# Mutating a minibinder against a DUF5808 domain-containing protein

The starting design is a helical minibinder of 90 residues, modelled against a DUF5808 domain-containing protein from a Chloroflexota bacterium.

Target sequence: MRMAVIGAFAGAIYTELRKPPEQRTWHGKLLGVVPYDFRMPSLEKLRQAYWNPHSPKIFTDRPLGVGWAVNIPTVLRRLGVRSEMTKGR

Starting binder sequence: PDDILIKALKKVVKILKKAINSSKKDKKKAVKKAFKILIKAQKEIFKELDKEAKKEKDKKKKKRIKKEKQDIYNIFFWIRVFVYEVLMLN

Predicted structure:
Amino acid sequence: MRMAVIGAFAGAIYTELRKPPEQRTWHGKLLGVVPYDFRMPSLEKLRQAYWNPHSPKIFTDRPLGVGWAVNIPTVLRRLGVRSEMTKGR
Amino acid sequence: PDDILIKALKKVVKILKKAINSSKKDKKKAVKKAFKILIKAQKEIFKELDKEAKKEKDKKKKKRIKKEKQDIYNIFFWIRVFVYEVLMLN
């Protein structure tokens, strides 16, 4: 498994390097499937990927590197978990 | 600059392959070794890009070189994050 992750990471970089320099965006999808983004993330991108309580999506595009991220509030909602810190407030 | 990046990436991948099943202590050594390679490569690429920018008189082409430097900074940042994640966050 971890060798495949190393290969995917290197492959995403080569995918951008194959392009002419003016066409390189350093984000996209490897083989049309695996998202990658080597740009510096904003706080909003991080929030939308990991903490977007308004989205039904569990899996979001990872704002950092290669792969997917998990939207924590949606996972908790689907498991029926309520925040104990906010319960009864 | 592509050649330097590719060479550095190949070296780092080799270090990852060698260290992935090693002890925690050896993984820490591998992370330090990989970071040294990445820092050196980034400096070499920046040196080449700075030389290119100094020779360039066109403001638009100088701006493009500055953007390329930012992309290189971001890429090397992410390679370091990936190395740490693979070896230290098992």
């Amino acid at each position: 498994m971890r060798m495949a992750v190393i290969g995917a990471f290197a492959g995403a970089i080569y995918t951008e390097l194959r392009k002419p320099p003016e066409q390189r965006t350093w984000h996209g999808k490897l083989l049309g499937v695996v998202p990658y983004d080597f740009r510096m993330p904003s706080l909003e991108k991080l929030r939308q990927a990991y903490w977007n309580p308004h989205s039904p999506k569990i899996f979001t595009d990872r704002p950092l590197g290669v792969g997917w991220a998990v939207n924590i509030p949606t996972v908790l909602r689907r498991l029926g978990v309520r925040s104990e810190m906010t319960k009864g407030r | 600059p592509d050649d330097i990046l590719i060479k550095a990436l190949k070296k780092v991948v080799k270090i990852l392959k060698k260290a992935i099943n090693s002890s925690k202590k050896d993984k820490k050594k591998a992370v330090k070794k990989a970071f040294k390679i990445l820092i050196k490569a980034q400096k070499e690429i920046f040196k080449e890009l700075d030389k290119e920018a100094k020779k360039e008189k066109d403001k638009k082409k100088k701006k493009r070189i500055k953007k390329e430097k930012q992309d290189i900074y971001n890429i090397f940042f992410w390679i370091r994050v990936f190395v740490y994640e693979v070896l230290m966050l098992n």

The binder engages the target mainly through its first and third helices. Helix 1 lies along the target's helical stretch from Arg2 to Leu17. In helix 3, Ile79 and Phe82 cover a hydrophobic patch around target Phe9, while Trp78 reaches the target's loops and hydrogen-bonds to the backbone of its Phe38 and Arg39. Binder Asp2 and Glu85 form salt bridges with target Arg24 and Arg62, respectively.

All structures here are computed, and every effect on binding is inferred from the predicted interfaces rather than measured. Each mutant is built on the running best and compared with it.

## Ile79Met

Ile79Met is predicted to be neutral. Methionine rests against target Phe9 and Ile13 just as isoleucine does, so the patch appears to accept either hydrophobic side chain. The starting design remains the running best.

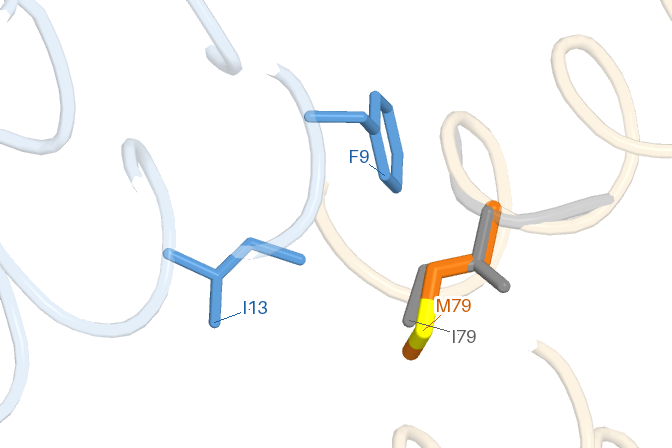
Ile79Met beside target Phe9 and Ile13, with the old side chain gray, the new one orange and target residues blue. In every panel, a dashed line is a polar contact in that particular model; the text counts only contacts that most of the models share.

## Ile20Tyr/Tyr73Trp/Ile79Arg

Ile20Tyr/Tyr73Trp/Ile79Arg underperforms in silico and is dropped. The original residues touch target Arg2, Met40 and the Phe9/Ile13 patch, respectively, but the mutant cannot be placed reliably. Burying a charge at position 79 may be costly, though either larger ring could also contribute.

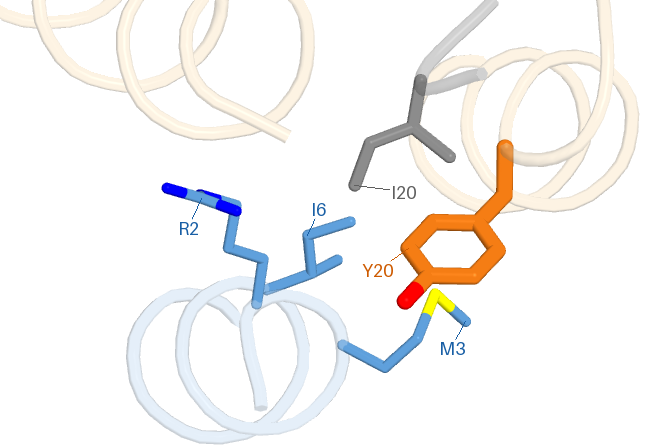
Ile20Tyr with target Arg2, Met3 and Ile6.

## Lys67Thr/Phe82Leu/Glu85Asp

The prediction for Lys67Thr/Phe82Leu/Glu85Asp is neutral, and the running best stands. Lys67 only grazes target Arg24, while the other mutations preserve hydrophobicity at 82 and negative charge at 85. The mutant's pose is uncertain, so their contacts may or may not survive.

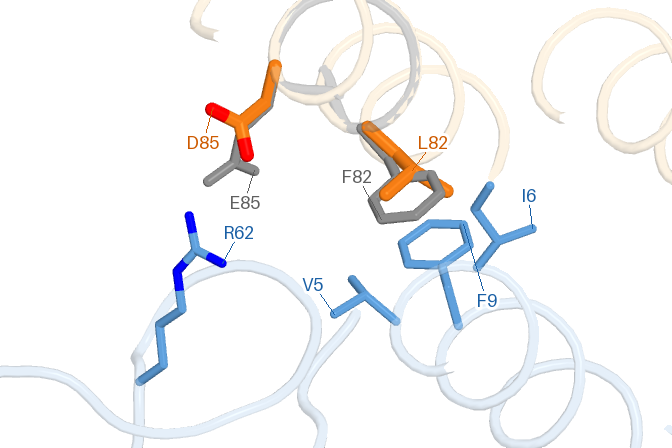
Phe82Leu and Glu85Asp laid onto the earlier pose, with target Val5, Ile6, Phe9 and Arg62.

## Asp26Ala

Asp26Ala is predicted to leave the complex about as stable as before and is not kept. Neither side chain at this helix 2 position makes steady contact with the target, which probably explains the indifference.

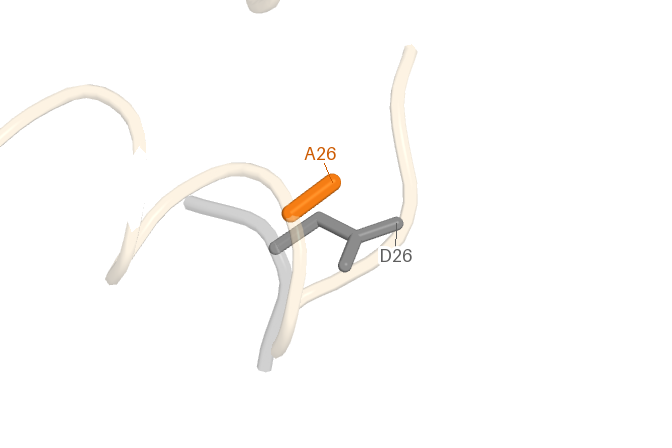
Asp26Ala, with no target residue close enough to draw.

## Asp2Leu/Phe82Tyr/Leu87Ile

Asp2Leu/Phe82Tyr/Leu87Ile is predicted to destabilize the complex and is set aside. Leucine cannot replace the salt bridge to target Arg24, and tyrosine adds a hydroxyl to a ring facing nonpolar residues. Leu87 has no steady contact to lose. Without a dependable pose, the cause stays open.

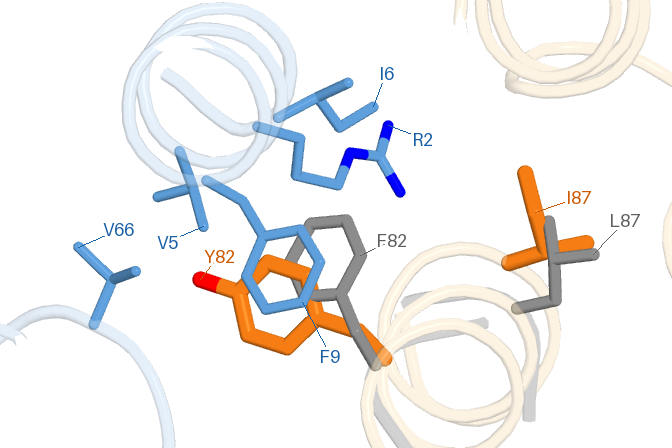
Phe82Tyr and Leu87Ile with target Arg2, Val5, Ile6, Phe9 and Val66.

## Leu5Arg/Lys14Arg/Val86Gln

Leu5Arg/Lys14Arg/Val86Gln outperforms the starting design by a wide margin in silico and becomes the running best. Arg5 still packs against target Leu17, although its charge sits near target Arg24. Position 14 remains without a steady contact, and Gln86 keeps the backbone hydrogen bond to target Arg2.

The new contacts appear elsewhere. Binder Glu68 meets target Pro21 and pairs with target Arg24, while binder Asp71 hydrogen-bonds to target Trp26. Binder Val13 lets go of target Ile6, and binder Tyr73 and Phe77 leave target Met40. A small reseating may underlie the gain, but no single mutation can be credited.

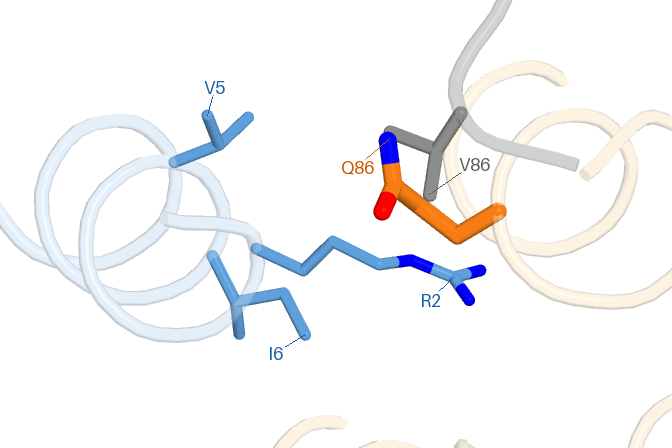
Val86Gln with target Arg2, Val5 and Ile6.

## Arg5Tyr/Ile75Leu/Phe82Tyr

Arg5Tyr/Ile75Leu/Phe82Tyr is predicted to be strongly deleterious and is discarded. In the running best, Arg5 touches target Leu17, Ile75 nestles among target Ile13, Trp26 and Phe38, and Phe82 covers the hydrophobic patch. No reliable pose emerges. Tyr82 recurs in a weaker mutant, making it a suspect.

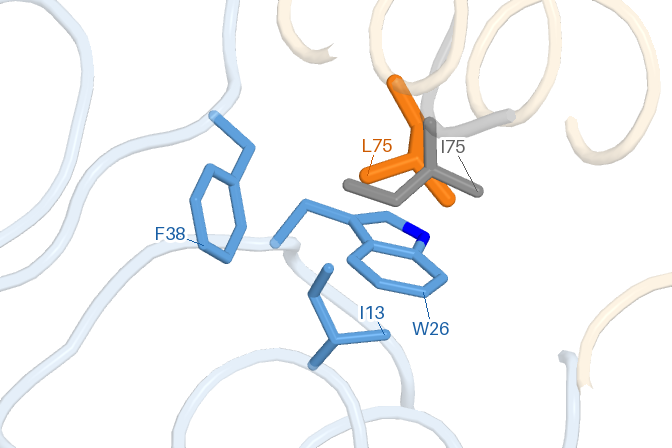
Ile75Leu with target Ile13, Trp26 and Phe38.

## Trp78Asn

Trp78Asn is predicted to stabilize the complex greatly and is carried forward. In the running best, the tryptophan packs only against target Leu64. Asparagine keeps that contact, adds packing on target Phe38, and hydrogen-bonds to the backbone of target Phe38 and Gly65. A small amide plausibly suits the exposed backbone of these loops better than a bulky ring.

Binder Val13 regains target Ile6, and binder Tyr73 and Phe77 return to target Met40. Contacts with target Tyr14 and Pro21 are lost.

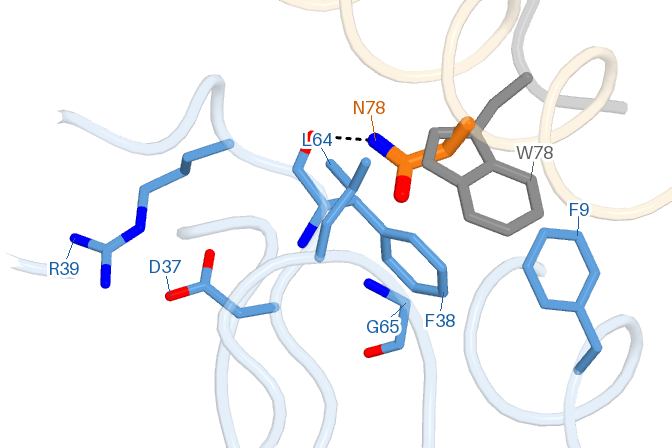
Trp78Asn with target Phe9, Asp37, Phe38, Arg39, Leu64 and Gly65.

## Val81Leu/Phe82Tyr/Glu85Gln

Val81Leu/Phe82Tyr/Glu85Gln badly underperforms in silico, leaving the running best in place. It enlarges the residue against target Leu64, removes the charge paired with target Arg62, and again adds a hydroxyl at 82. The pose is too uncertain to separate these effects.

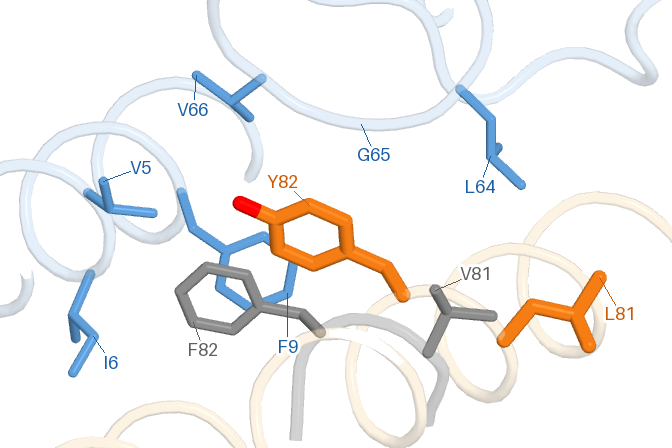
Phe82Tyr and Val81Leu with target Val5, Ile6, Phe9, Leu64, Gly65 and Val66.

## Ile75Met/Asn78Met/Gln86Phe

Ile75Met/Asn78Met/Gln86Phe is predicted to destabilize the complex severely and is dropped. Methionine lacks the amide with which Asn78 can bond to the target backbone, a plausible cost. However, the residues facing target Trp26 and Arg2 change too, and the model offers no trustworthy pose.

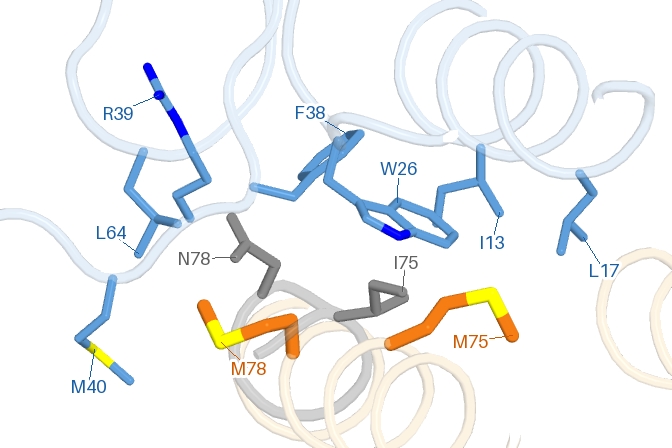
Asn78Met and Ile75Met with target Ile13, Leu17, Trp26, Phe38, Arg39, Met40 and Leu64.

## Asp2Glu/Lys17Arg/Glu85Asp

Asp2Glu/Lys17Arg/Glu85Asp is predicted to be neutral and is not adopted. Arg17 packs against target Met3 as lysine does, but the salt bridges to target Arg24 and Arg62 both disappear. These pairs may contribute little, perhaps because water competes for exposed charges.

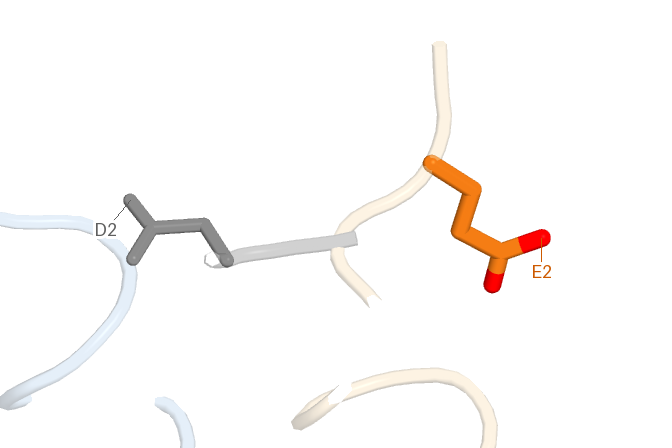
Asp2Glu, with the old binder laid onto the new pose and no target residue close enough to draw.

## Ile20Glu/Ile79Val/Phe82Trp

For Ile20Glu/Ile79Val/Phe82Trp, the prediction is strongly deleterious, so the running best holds. Glu20 still packs on target Arg2, but Val79 loses target Ile13 and Trp82 loses target Val5. Binder Leu9 and Ile75 also part from target Ala10 and Ile13, respectively. Together, the changes seem to loosen the hydrophobic core of the interface.

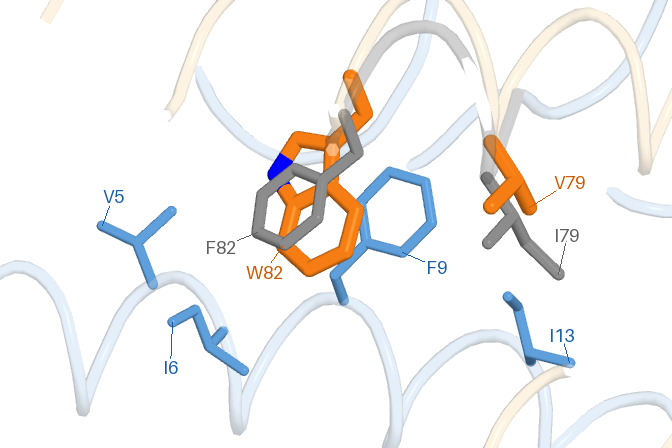
Phe82Trp and Ile79Val with target Val5, Ile6, Phe9 and Ile13.

## Glu85Pro

Glu85Pro is predicted to destabilize the complex sharply and is discarded. The salt bridge to target Arg62 goes and the pose shifts, with binder Arg5 leaving target Leu17 and binder Leu9 trading target Ala10 for Leu17. Since the previous Asp85 mutant loses the same bridge without penalty, the likelier cause is proline distorting helix 3.

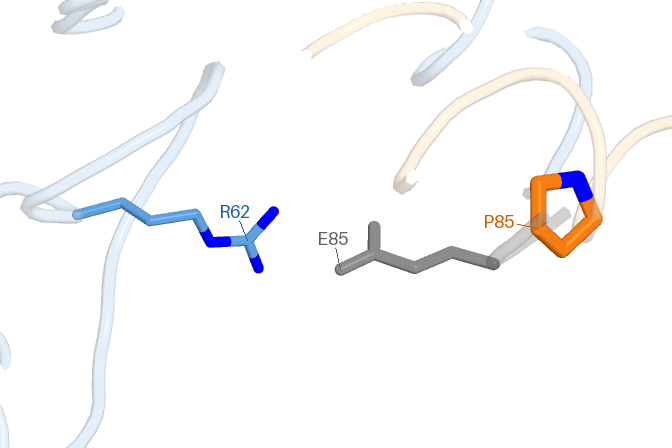
Glu85Pro with target Arg62.

## Ile79Met

Ile79Met, made this time on the design carrying Asn78, is predicted to be beneficial and joins the running best. Methionine keeps target Phe9 but gives up target Ile13, so the contacts do not explain the gain. Its neutral result on the starting design suggests that the benefit depends on the surrounding mutations.

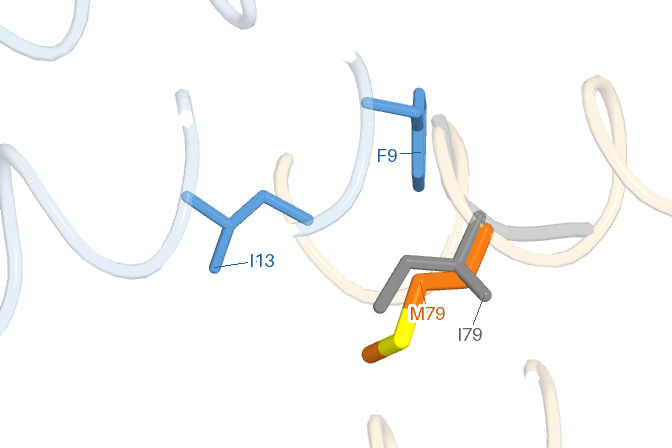
Ile79Met with target Phe9 and Ile13.

## Ile20Met

Ile20Met makes no clear difference in silico and is not retained. Methionine keeps the packing on target Arg2, adds a backbone hydrogen bond to it, and reaches target Met3. Extra contacts at this end of the target helix seem to bring little.

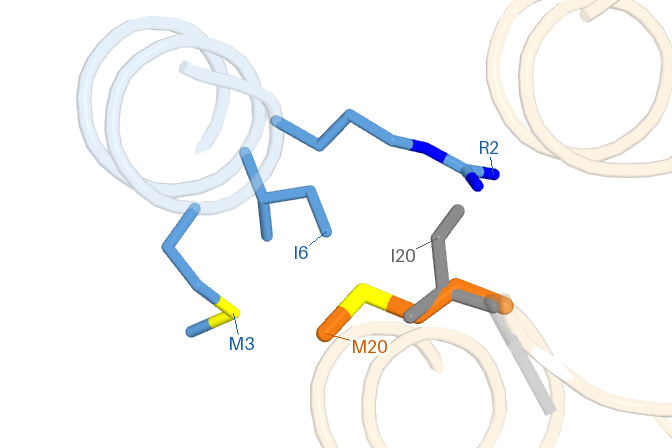
Ile20Met with target Arg2, Met3 and Ile6.

## Leu9Glu/Phe77Tyr/Val81Ile

Leu9Glu/Phe77Tyr/Val81Ile is predicted to be deleterious and is set aside. Tyr77 preserves packing on target Met40 and Leu64, while Ile81 loses a marginal contact with the latter. Glu9 keeps target Ala10 and Ile13 and adds Tyr14. A carboxylate against this largely nonpolar surface is a plausible, untested explanation.

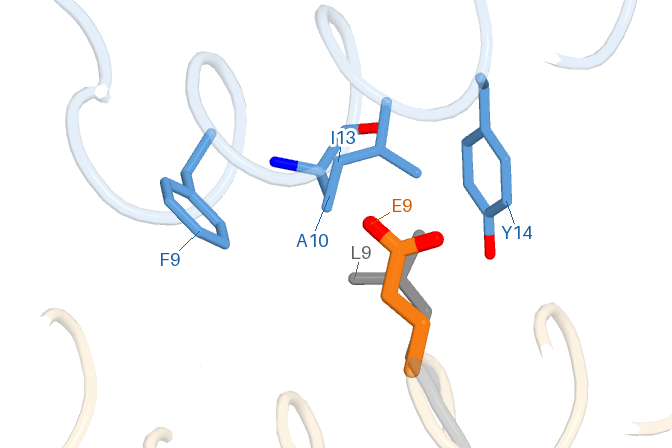
Leu9Glu with target Phe9, Ala10, Ile13 and Tyr14.

## Lys27Gln/Ile75Arg/Asn78Leu

Lys27Gln/Ile75Arg/Asn78Leu underperforms heavily in silico and is dropped. Gln27 removes a like charge near target Arg2, but Arg75 introduces a charge where isoleucine packs on target Trp26, and Leu78 has no side-chain hydrogen bonds to offer. With the pose unresolved, blame cannot be assigned.

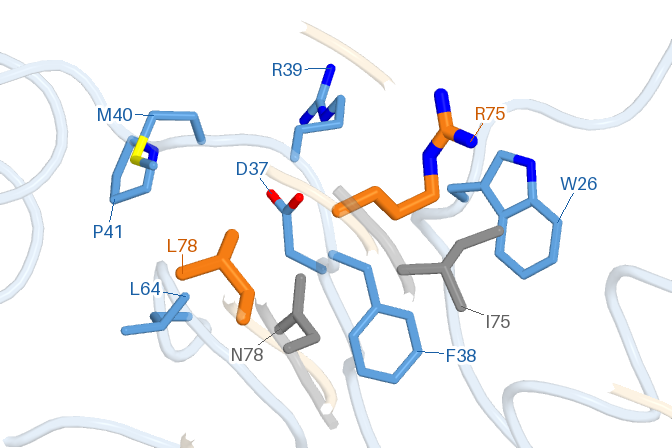
Asn78Leu and Ile75Arg with target Trp26, Asp37, Phe38, Arg39, Met40, Pro41 and Leu64.

## Ile72Phe

Ile72Phe is predicted to destabilize the complex and is not kept. Isoleucine makes no steady contact, whereas the ring reaches target Trp26. Binder Ile75 also gains target Phe38, and binder Met79 gains target Ile13. These added contacts do not account for the decline.

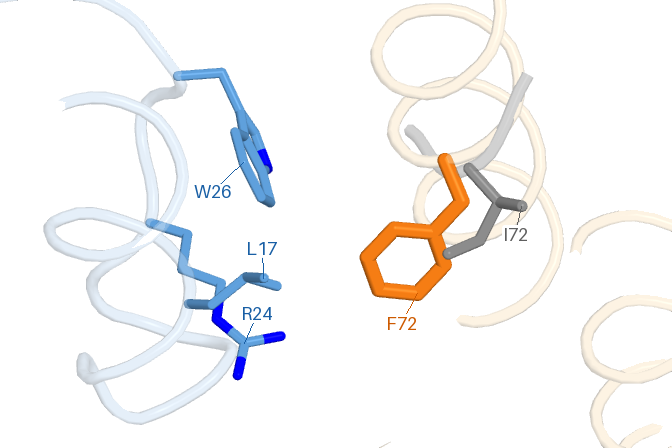
Ile72Phe with target Leu17, Arg24 and Trp26.

## Phe82Ile

Phe82Ile is predicted to be strongly deleterious, and the running best is unchanged. Phenylalanine spans target Val5, Ile6 and Phe9, while isoleucine retains only Phe9, which binder Leu9 now also touches. Leucine at 82 is tolerated in an earlier, uncertainly placed mutant, so isoleucine's branching near the backbone may matter as well as its size.

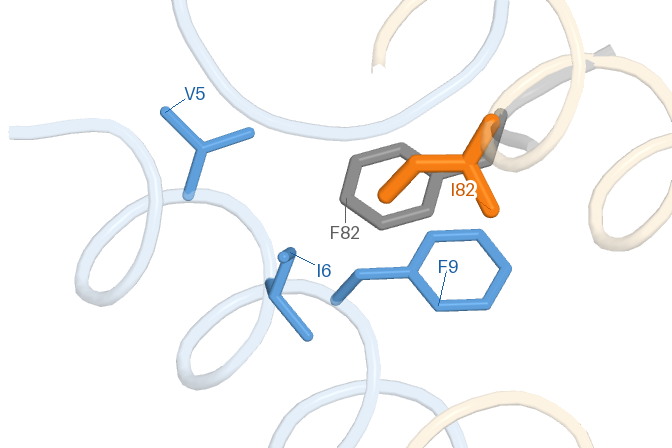
Phe82Ile with target Val5, Ile6 and Phe9.

## The overall best design

The best design carries Leu5Arg/Lys14Arg/Trp78Asn/Ile79Met/Val86Gln. It far outperforms the starting design in silico, and its interface is predicted with confidence.

Final binder sequence: PDDIRIKALKKVVRILKKAINSSKKDKKKAVKKAFKILIKAQKEIFKELDKEAKKEKDKKKKKRIKKEKQDIYNIFFNMRVFVYEQLMLN

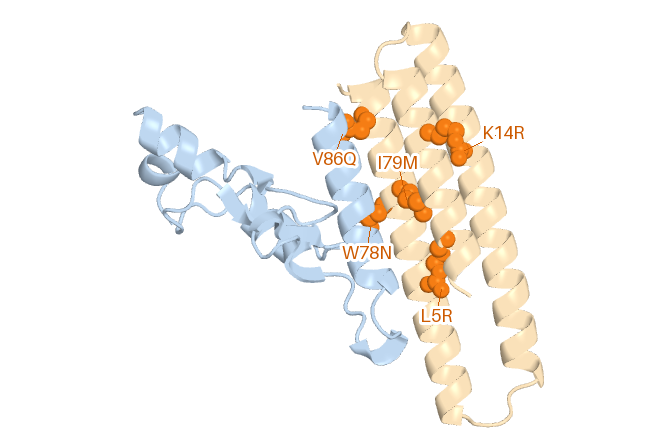
The final complex, with the target pale blue, the binder pale orange and the mutated side chains as orange spheres.

## What the target wants from a binder

The predictions favor hydrophobic coverage of the target helix around Val5, Ile6, Phe9 and Ile13. Binder Phe82 is central, with Met79 beside it and Leu9, Val13 and Leu16 contributing from helix 1. Nonpolar residues at binder positions 75 and 77 cover target Trp26, Met40 and Leu64. At binder position 78, the models prefer asparagine, which can hydrogen-bond to the backbone of target Phe38 and Gly65. The salt bridges from binder positions 2 and 85 appear less essential.

Single mutants argue against proline at binder position 85, isoleucine at 82 and phenylalanine at 72. With less certainty, combined mutants argue against charges at 9, 75 or 79, tyrosine or tryptophan at 82, and hydrophobic replacements for Asn78. Throughout, the predictions favor side chains that match the local shape and polarity over those that merely add contacts.